Minibinder variants against a SpoIIAA-like protein

The target is a SpoIIAA-like protein from Jannaschia.

Target sequence: MTSSTIRRVATTNPQVYAFEIDGKVTSDDMEDMANVMNAAFDAHDSVDMLLIFRHFDGSEVGAGFDWASIKSRFRSLTNVGQYVVVGAPDSAADMIELMGKIIPVEAKTFEMAELDKAWTAVDARPV

Starting binder sequence: MSEAERAYLRDFRRNRRRVVRLARRRGTREALESARELLRLMDRNVGTGDGDIVAFVMKPYDD

This is the structural model for those sequences.
């Protein structure tokens, strides 16, 4: 694994896929995460995702602009049960929870100080 | 306006369209009302770090 902004965190629960975000997200970061999640969907009927924002310095315009290319790699993301985000500021957290009303996932947000509660919510711990 | 700013705004407009499409696919009154509020907040937060976090979180969702 080369240095990247999105780092996978191994968990005690094989159905829980956790990632730490620390820096500026590139299109390679998004592709790597998509590959992990596509394999997860092949292995499990349902998974939970946990995103931990240590530091978010935006994403490359190319990463966001080329969503169609990345979308082809996220074939079964609708199999996510819980989508948990830690460390988002209040207005971002509000928007993420509204997004959870629009798509069929259980969106939850936690402050970074509540990281342990987020791990409890997905019934997992970092390895 | 720079090319980076134009690309950013194109992505922002794409995300707005995605919100509308997903809410219509869900089809419930709650989903449509939540989408209206989400779009309002996204517009208020365009160009901010909070808006950029939301854009990132939305990228994995299937259309």
């Amino acid at each position: 694994m080369t240095s990247s902004t999105i780092r996978r965190v191994a968990t005690t629960n094989p159905q829980v896929y956790a990632f730490e975000i620390d820096g500026k997200v590139t299109s390679d970061d998004m592709e790597d995460m998509a590959n992990v999640m596509n394999a997860a969907f092949d292995a499990h009927d349902s998974v939970d995702m946990l995103l931990i924002f240590r530091h978010f310095d935006g994403s490359e315009v190319g990463a966001g602009f080329d969503w169609a290319s990345i979308k082809s790699r996220f074939r079964s993301l609708t199999n996510v049960g819980q989508y948990v985000v830690v460390g988002a500021p209040d207005s971002a957290a509000d928007m993420i929870e509204l997004m959870g009303k629009i798509i069929p996932v259980e969106a939850k947000t936690f402050e970074m100080a509540e990281l342990d509660k987020a791990w409890t919510a997905v019934d997992a711990r970092p390895v | 306006m720079s090319e980076a700013e134009r690309a950013y705004l194109r992505d922002f407009r794409r995300n707005r369209r995605r919100v509308v499409r997903l809410a219509r696919r869900r089809g419930t009154r709650e989903a449509l009302e939540s989408a209206r509020e989400l779009l309002r907040l996204m517009d208020r937060n365009v160009g901010t770090g909070d808006g950029d976090i939301v854009a990132f979180v939305m990228k994995p969702y299937d259309d």

All structures and binding effects here are computed rather than measured, so they may be mistaken.

If A31L+D50N is introduced into the starting binder, binding will probably be severely compromised. In the parent sequence, binder A31 grazes target K101 and I102, while binder D50 rests against target P89 and A92 and hydrogen-bonds to S91. The variant has no reliable bound structure, so crowding by the leucine cannot be told apart from loss of the aspartate's charge. Neither mutation is kept.

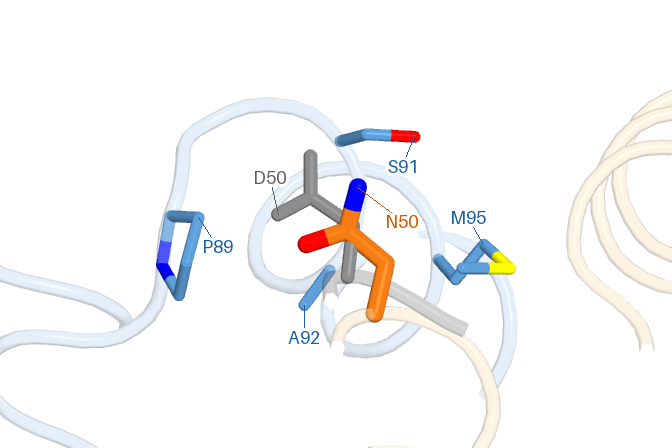
Binder D50N beside target P89, S91, A92 and M95, with the old side chain in gray, the new one in orange and target residues in blue. Dashes in these pictures mark polar contacts in a single prediction; the discussion ignores those that don't recur across predictions.

The predicted grip of the D11Q+E37R variant neither tightens nor loosens. Binder D11, in helix 1, has no lasting partner, whereas glutamine reaches target W67. In helix 2, binder residue 37 lies against target L98 with either charge, which suggests that the contact uses the carbon stem common to glutamate and arginine. The parent sequence stays.

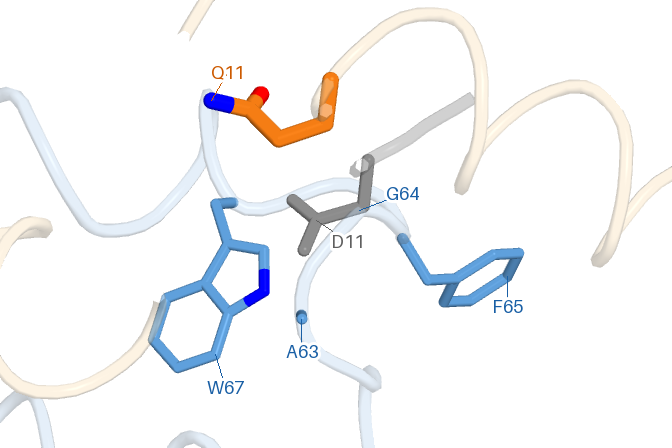
Binder D11Q with target A63, G64, F65 and W67.

In silico, the P60G variant's affinity is on par with the parent sequence. The binder's proline, in helix 3, sits against target F74 and L77, which glycine only brushes. Some packing disappears elsewhere, including binder V57 against target F53, but binder E30 gains a salt bridge to target K101. These changes may offset one another, and the proline stays.

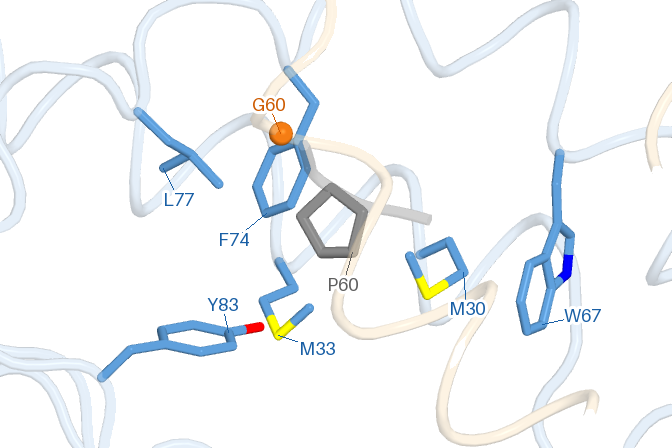
Binder P60G with target M30, M33, W67, F74, L77 and Y83.

The short version for D11E+L22A: likely no change. Binder E11 just skims target V61 and W67. Shortening binder L22, also in helix 1, removes most of its contact with target I103, while binder R26 and S34 pick up contacts with neighboring target I102. The leucine's packing seems dispensable in this pairing, but neither mutation is carried forward.

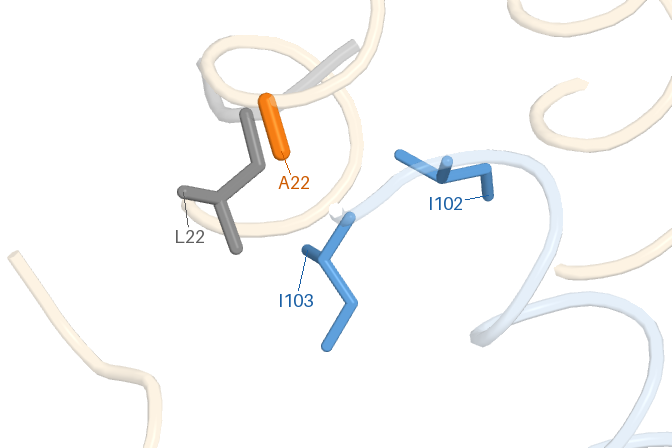
Binder L22A next to target I102 and I103.

Our model suggests that G51Y+D62L enhances recognition of the target. Direct contacts at these helix 3 positions do not explain it: binder residue 51 only grazes target M95 before and after, and residue 62 has no stable partner either way. Elsewhere, binder E30 forms a salt bridge with target K101, and binder V57 reaches target V85. The effect may be indirect, and neither mutation can be credited alone. Both enter the parent sequence.

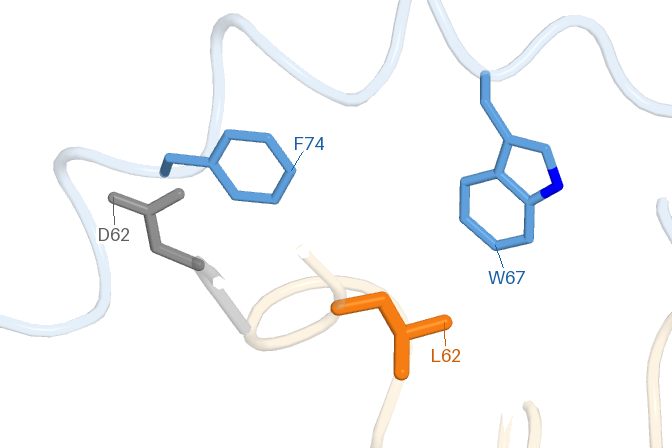
Binder D62L near target W67 and F74, with the old binder superimposed on the new pose.

If D11F is added, binding will probably be improved. Where the binder's aspartate has no consistent contact, phenylalanine lies against target W67 and A68, and binder F56 also comes to rest on that tryptophan. A broad aromatic ring plausibly covers this nonpolar patch better than the polar glutamine or glutamate of the earlier variants. D11F joins the parent sequence.

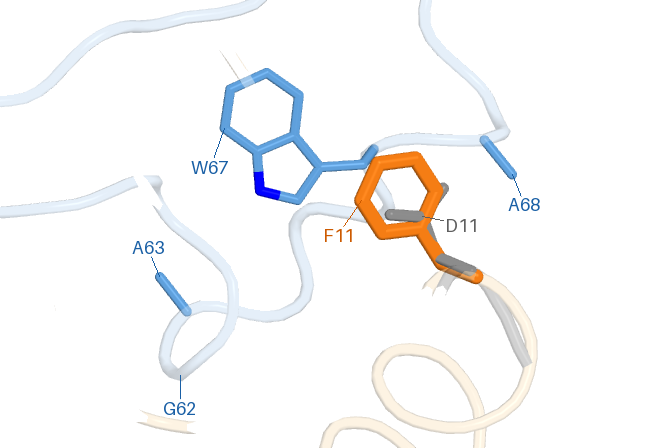
Binder D11F with target G62, A63, W67 and A68.

The modelled grip of the V54M+K59I variant loosens sharply. Both helix 3 positions stay engaged: binder residue 54 still meets target A92 and M95, while residue 59 keeps target M30 and W67 and trades I70 for F74. Helix 2 loses its salt bridge from E30 to target K101, along with the packing of A35 on target I102 and N45 on target M95. Other contacts appear, so the helices may be settling less favorably, with either mutation responsible. Both are dropped.

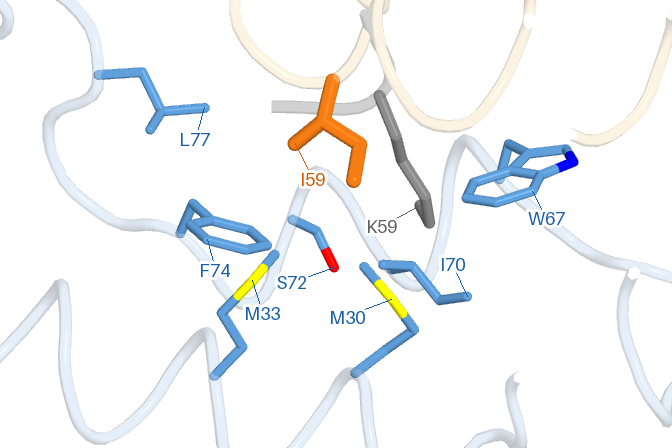
Binder K59I among target M30, M33, W67, I70 and F74.

In silico, the A35D+F56R variant's affinity falls far below that of the parent sequence. Before the change, binder A35 touches target I102, and binder F56 fills a pocket lined by target I6, I21, V25, M30, M33, F53 and W67. The variant cannot be placed on the target with confidence. Each mutation puts a charge against nonpolar surface, where giving up water is probably costly. Neither is retained.

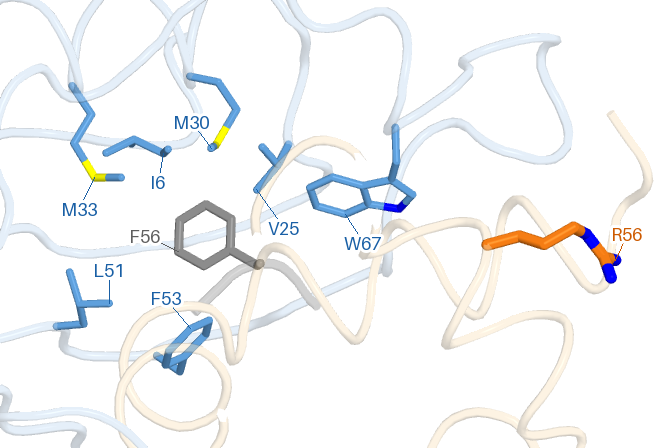
Binder F56R among target I6, V25, M30, M33, F53 and W67, with the variant overlaid on the earlier design's pose.

The short version for S34Y+L38D: likely much worse binding. Along helix 2 of the parent sequence, S34 meets target K101 and L38 nestles among target M95, L98 and M99. No dependable complex emerges for the variant. Aspartate is a poor chemical match for that greasy patch, and tyrosine may be too bulky in place of serine, but their effects cannot be separated. The parent sequence stands.

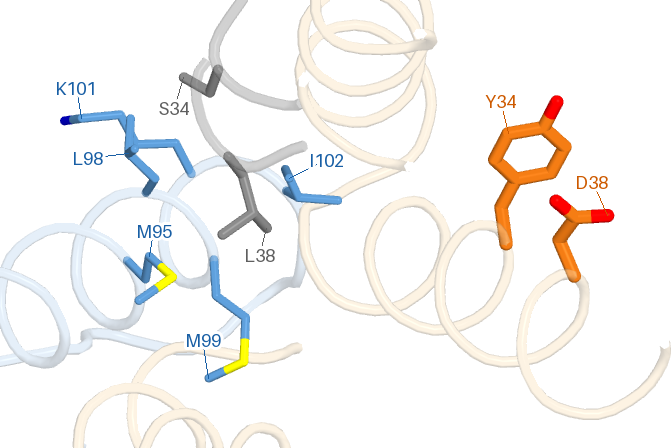
Binder S34Y+L38D with target M95, L98, M99, K101 and I102, with the variant overlaid on the earlier design's pose.

Our model suggests that R26L+S34F greatly hinders recognition of the target. Binder R26, in helix 1, hydrogen-bonds to the backbone of target I103, which a leucine side chain cannot do. The small binder S34, beside target K101, again becomes a large ring, and again the bound arrangement is uncertain. That pattern hints at limited room, although both aromatic substitutions come with a second mutation. This pair is discarded.

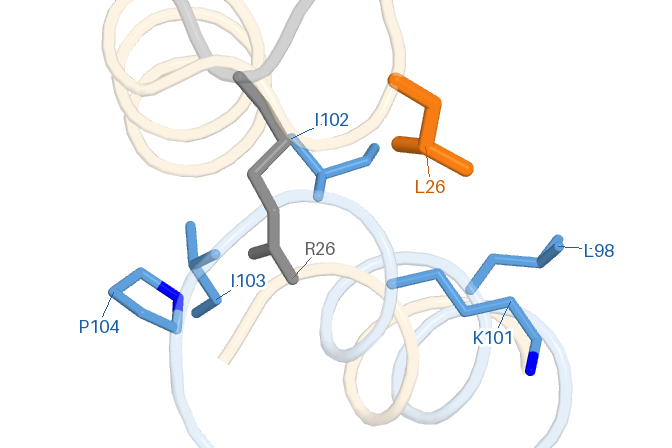
Binder R26L near target K101, I102, I103 and P104, with the variant overlaid on the earlier design's pose.

If A31L is made alone, binding will probably be badly compromised. Leucine turns the helix 2 alanine's glancing touch into real packing on target I102. However, binder F11 leaves target W67 and A68 for I103, and binder Y8 moves onto target I102. The extra bulk seems to reposition helix 1, so a fuller local contact comes at the expense of the wider fit. This mutation could also account for the A31L+D50N result, and alanine stays.

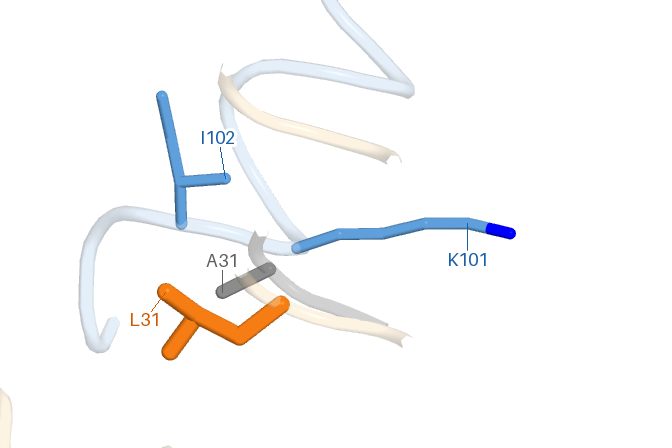
Binder A31L beside target K101 and I102.

The grip of the Y8L variant is predicted to loosen considerably. Binder Y8, in helix 1, only brushes target V61, and the leucine has a similarly faint contact with target W67. Binder F11 loses target A68, while binder F56 gains target L51. These small shifts do not explain so large an effect, though the tyrosine might help hold the binder's own helices in place. Y8 is retained.

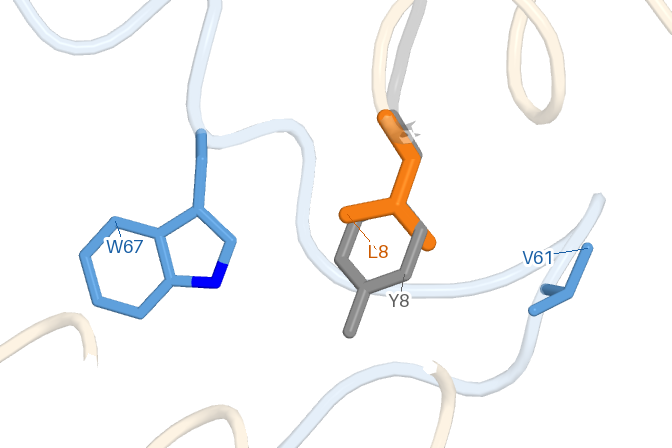
Binder Y8L with target V61 and W67.

In silico, the F11Q+P60E variant's affinity declines relative to the parent sequence. Binder Q11 keeps target W67 but lacks the ring's contact with A68. Binder E60 keeps target F74, exchanges L77 for M33 and hydrogen-bonds to Y83, while binder F56 and V57 each shed some packing. Giving up F11 probably contributes, given its earlier benefit, and a charge may be unwelcome around position 60 despite the new hydrogen bond. Neither mutation is kept.

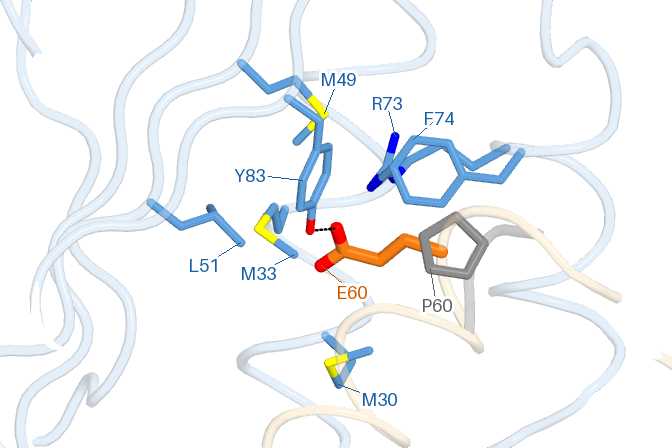
Binder P60E among target M30, M33, M49, F74 and Y83.

The short version for P60V: likely worse binding. The binder's proline contacts target F74 and L77, whereas valine meets target M33, M49, F74 and Y83. Meanwhile, binder V57 loses its backbone hydrogen bond to target Y83, and binder F11 slips off target A68. Since glycine is tolerated in the starting binder, the trouble seems to be less the missing proline than a side chain pushing toward target Y83, as glutamate also does. The parent sequence is unchanged.

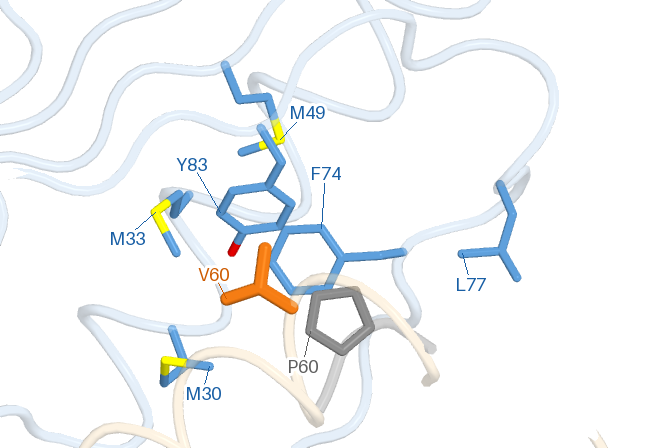
Binder P60V among target M33, M49, F74, L77 and Y83.

Our model suggests that I53M+V54F enhances recognition of the target. In helix 3, binder M53 keeps the isoleucine's contacts with target F53, F56, P89 and A92 and adds A88. Binder residue 54 shifts from target A92 and M95 to M95, I96 and M99. Binder M58 and L62 also gain packing, although binder D50 loses its hydrogen bond to target S91. Fuller coverage of this hydrophobic surface is a plausible cause, and both mutations enter the parent sequence.

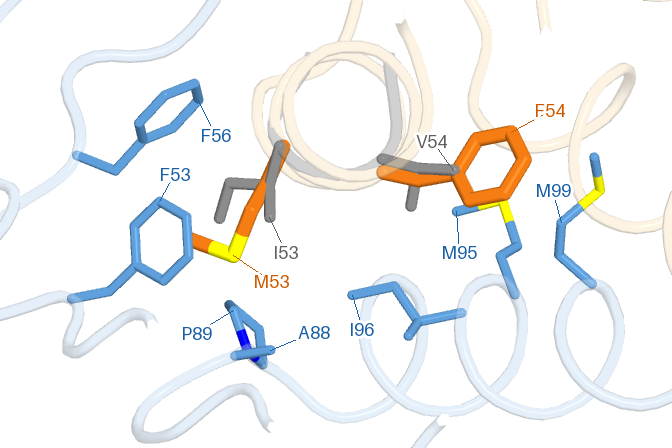
Binder I53M+V54F with target F53, F56, A88, P89, M95, I96 and M99.

If L41F+Y61I is introduced, binding will probably be compromised. Binder residue 41, in helix 2, keeps target M95 and extends to S91 and A92. In helix 3, binder residue 61 holds on to target Y83 and I103 but no longer reaches L77. Binder S34 and N45 also lose target K101 and M95, respectively. The new ring may displace helix 2, or isoleucine may leave a gap, so the cause is unresolved. Both are set aside.

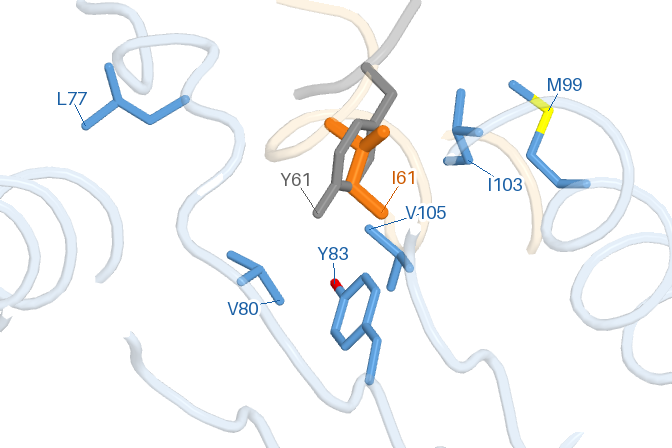
Binder Y61I among target L77, V80, Y83, M99, I103 and V105.

The computed grip of the D52E+M53I variant stays about the same. Binder D52 lies against target F56, S59 and W67 and hydrogen-bonds to both the backbone and side chain of that serine, while glutamate keeps only the backbone bond. Restoring binder I53 gives up target A88, but binder F11 gains target F65 and binder K59 gains target A68. This hints that F54 matters more than M53 in the earlier pair, though D52E clouds the comparison. The parent sequence is kept.

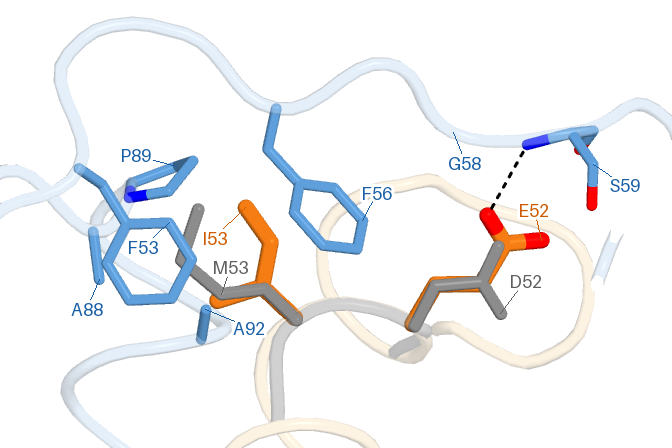
Binder D52E+M53I with target F53, F56, S59, A88, P89 and A92.

The best design overall carries D11F+G51Y+I53M+V54F+D62L. It is predicted to bind far better than the starting binder, and its interface is modelled with confidence.

Final binder sequence: MSEAERAYLRFFRRNRRRVVRLARRRGTREALESARELLRLMDRNVGTGDYDMFAFVMKPYLD

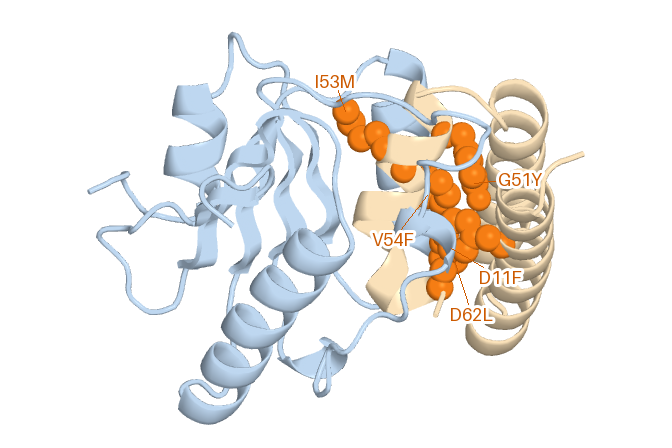
The whole final complex, with the target in pale blue, the binder in pale orange and the side chains that differ from the start as orange spheres.

The predictions favor a binder that presents a broad hydrophobic face along helix 3. Binder F56 fills the pocket around target I21, M30 and F53, with methionine or isoleucine nearby at position 53 and phenylalanine at 54 covering target M95, I96 and M99. Binder V57, M58 and Y61 extend that surface. Hydrogen bonds from binder D52 to target S59 and from the binder's V57 backbone to target Y83 accompany the packing. Binder Y51 and L62 are favored as a pair, for reasons the contacts leave unclear.

On the other helices, the favored arrangement has an aromatic ring at binder position 11 against target W67 and A68, tyrosine retained at position 8, and leucine at 38 against target M95, L98 and M99. Position 31 does better as a small alanine, and the same preference for small side chains may hold at 34 and 35, where the evidence comes only from paired mutations.

The predictions argue against charges at the binder's hydrophobic positions 38 and 56, bulk facing target K101 and I102, and side chains at position 60 that press toward target Y83. Binder R26, L41, K59 and Y61 are safest left alone, though each is only changed alongside another residue. Added packing appears to help against this target when it leaves the rest of the interface seated.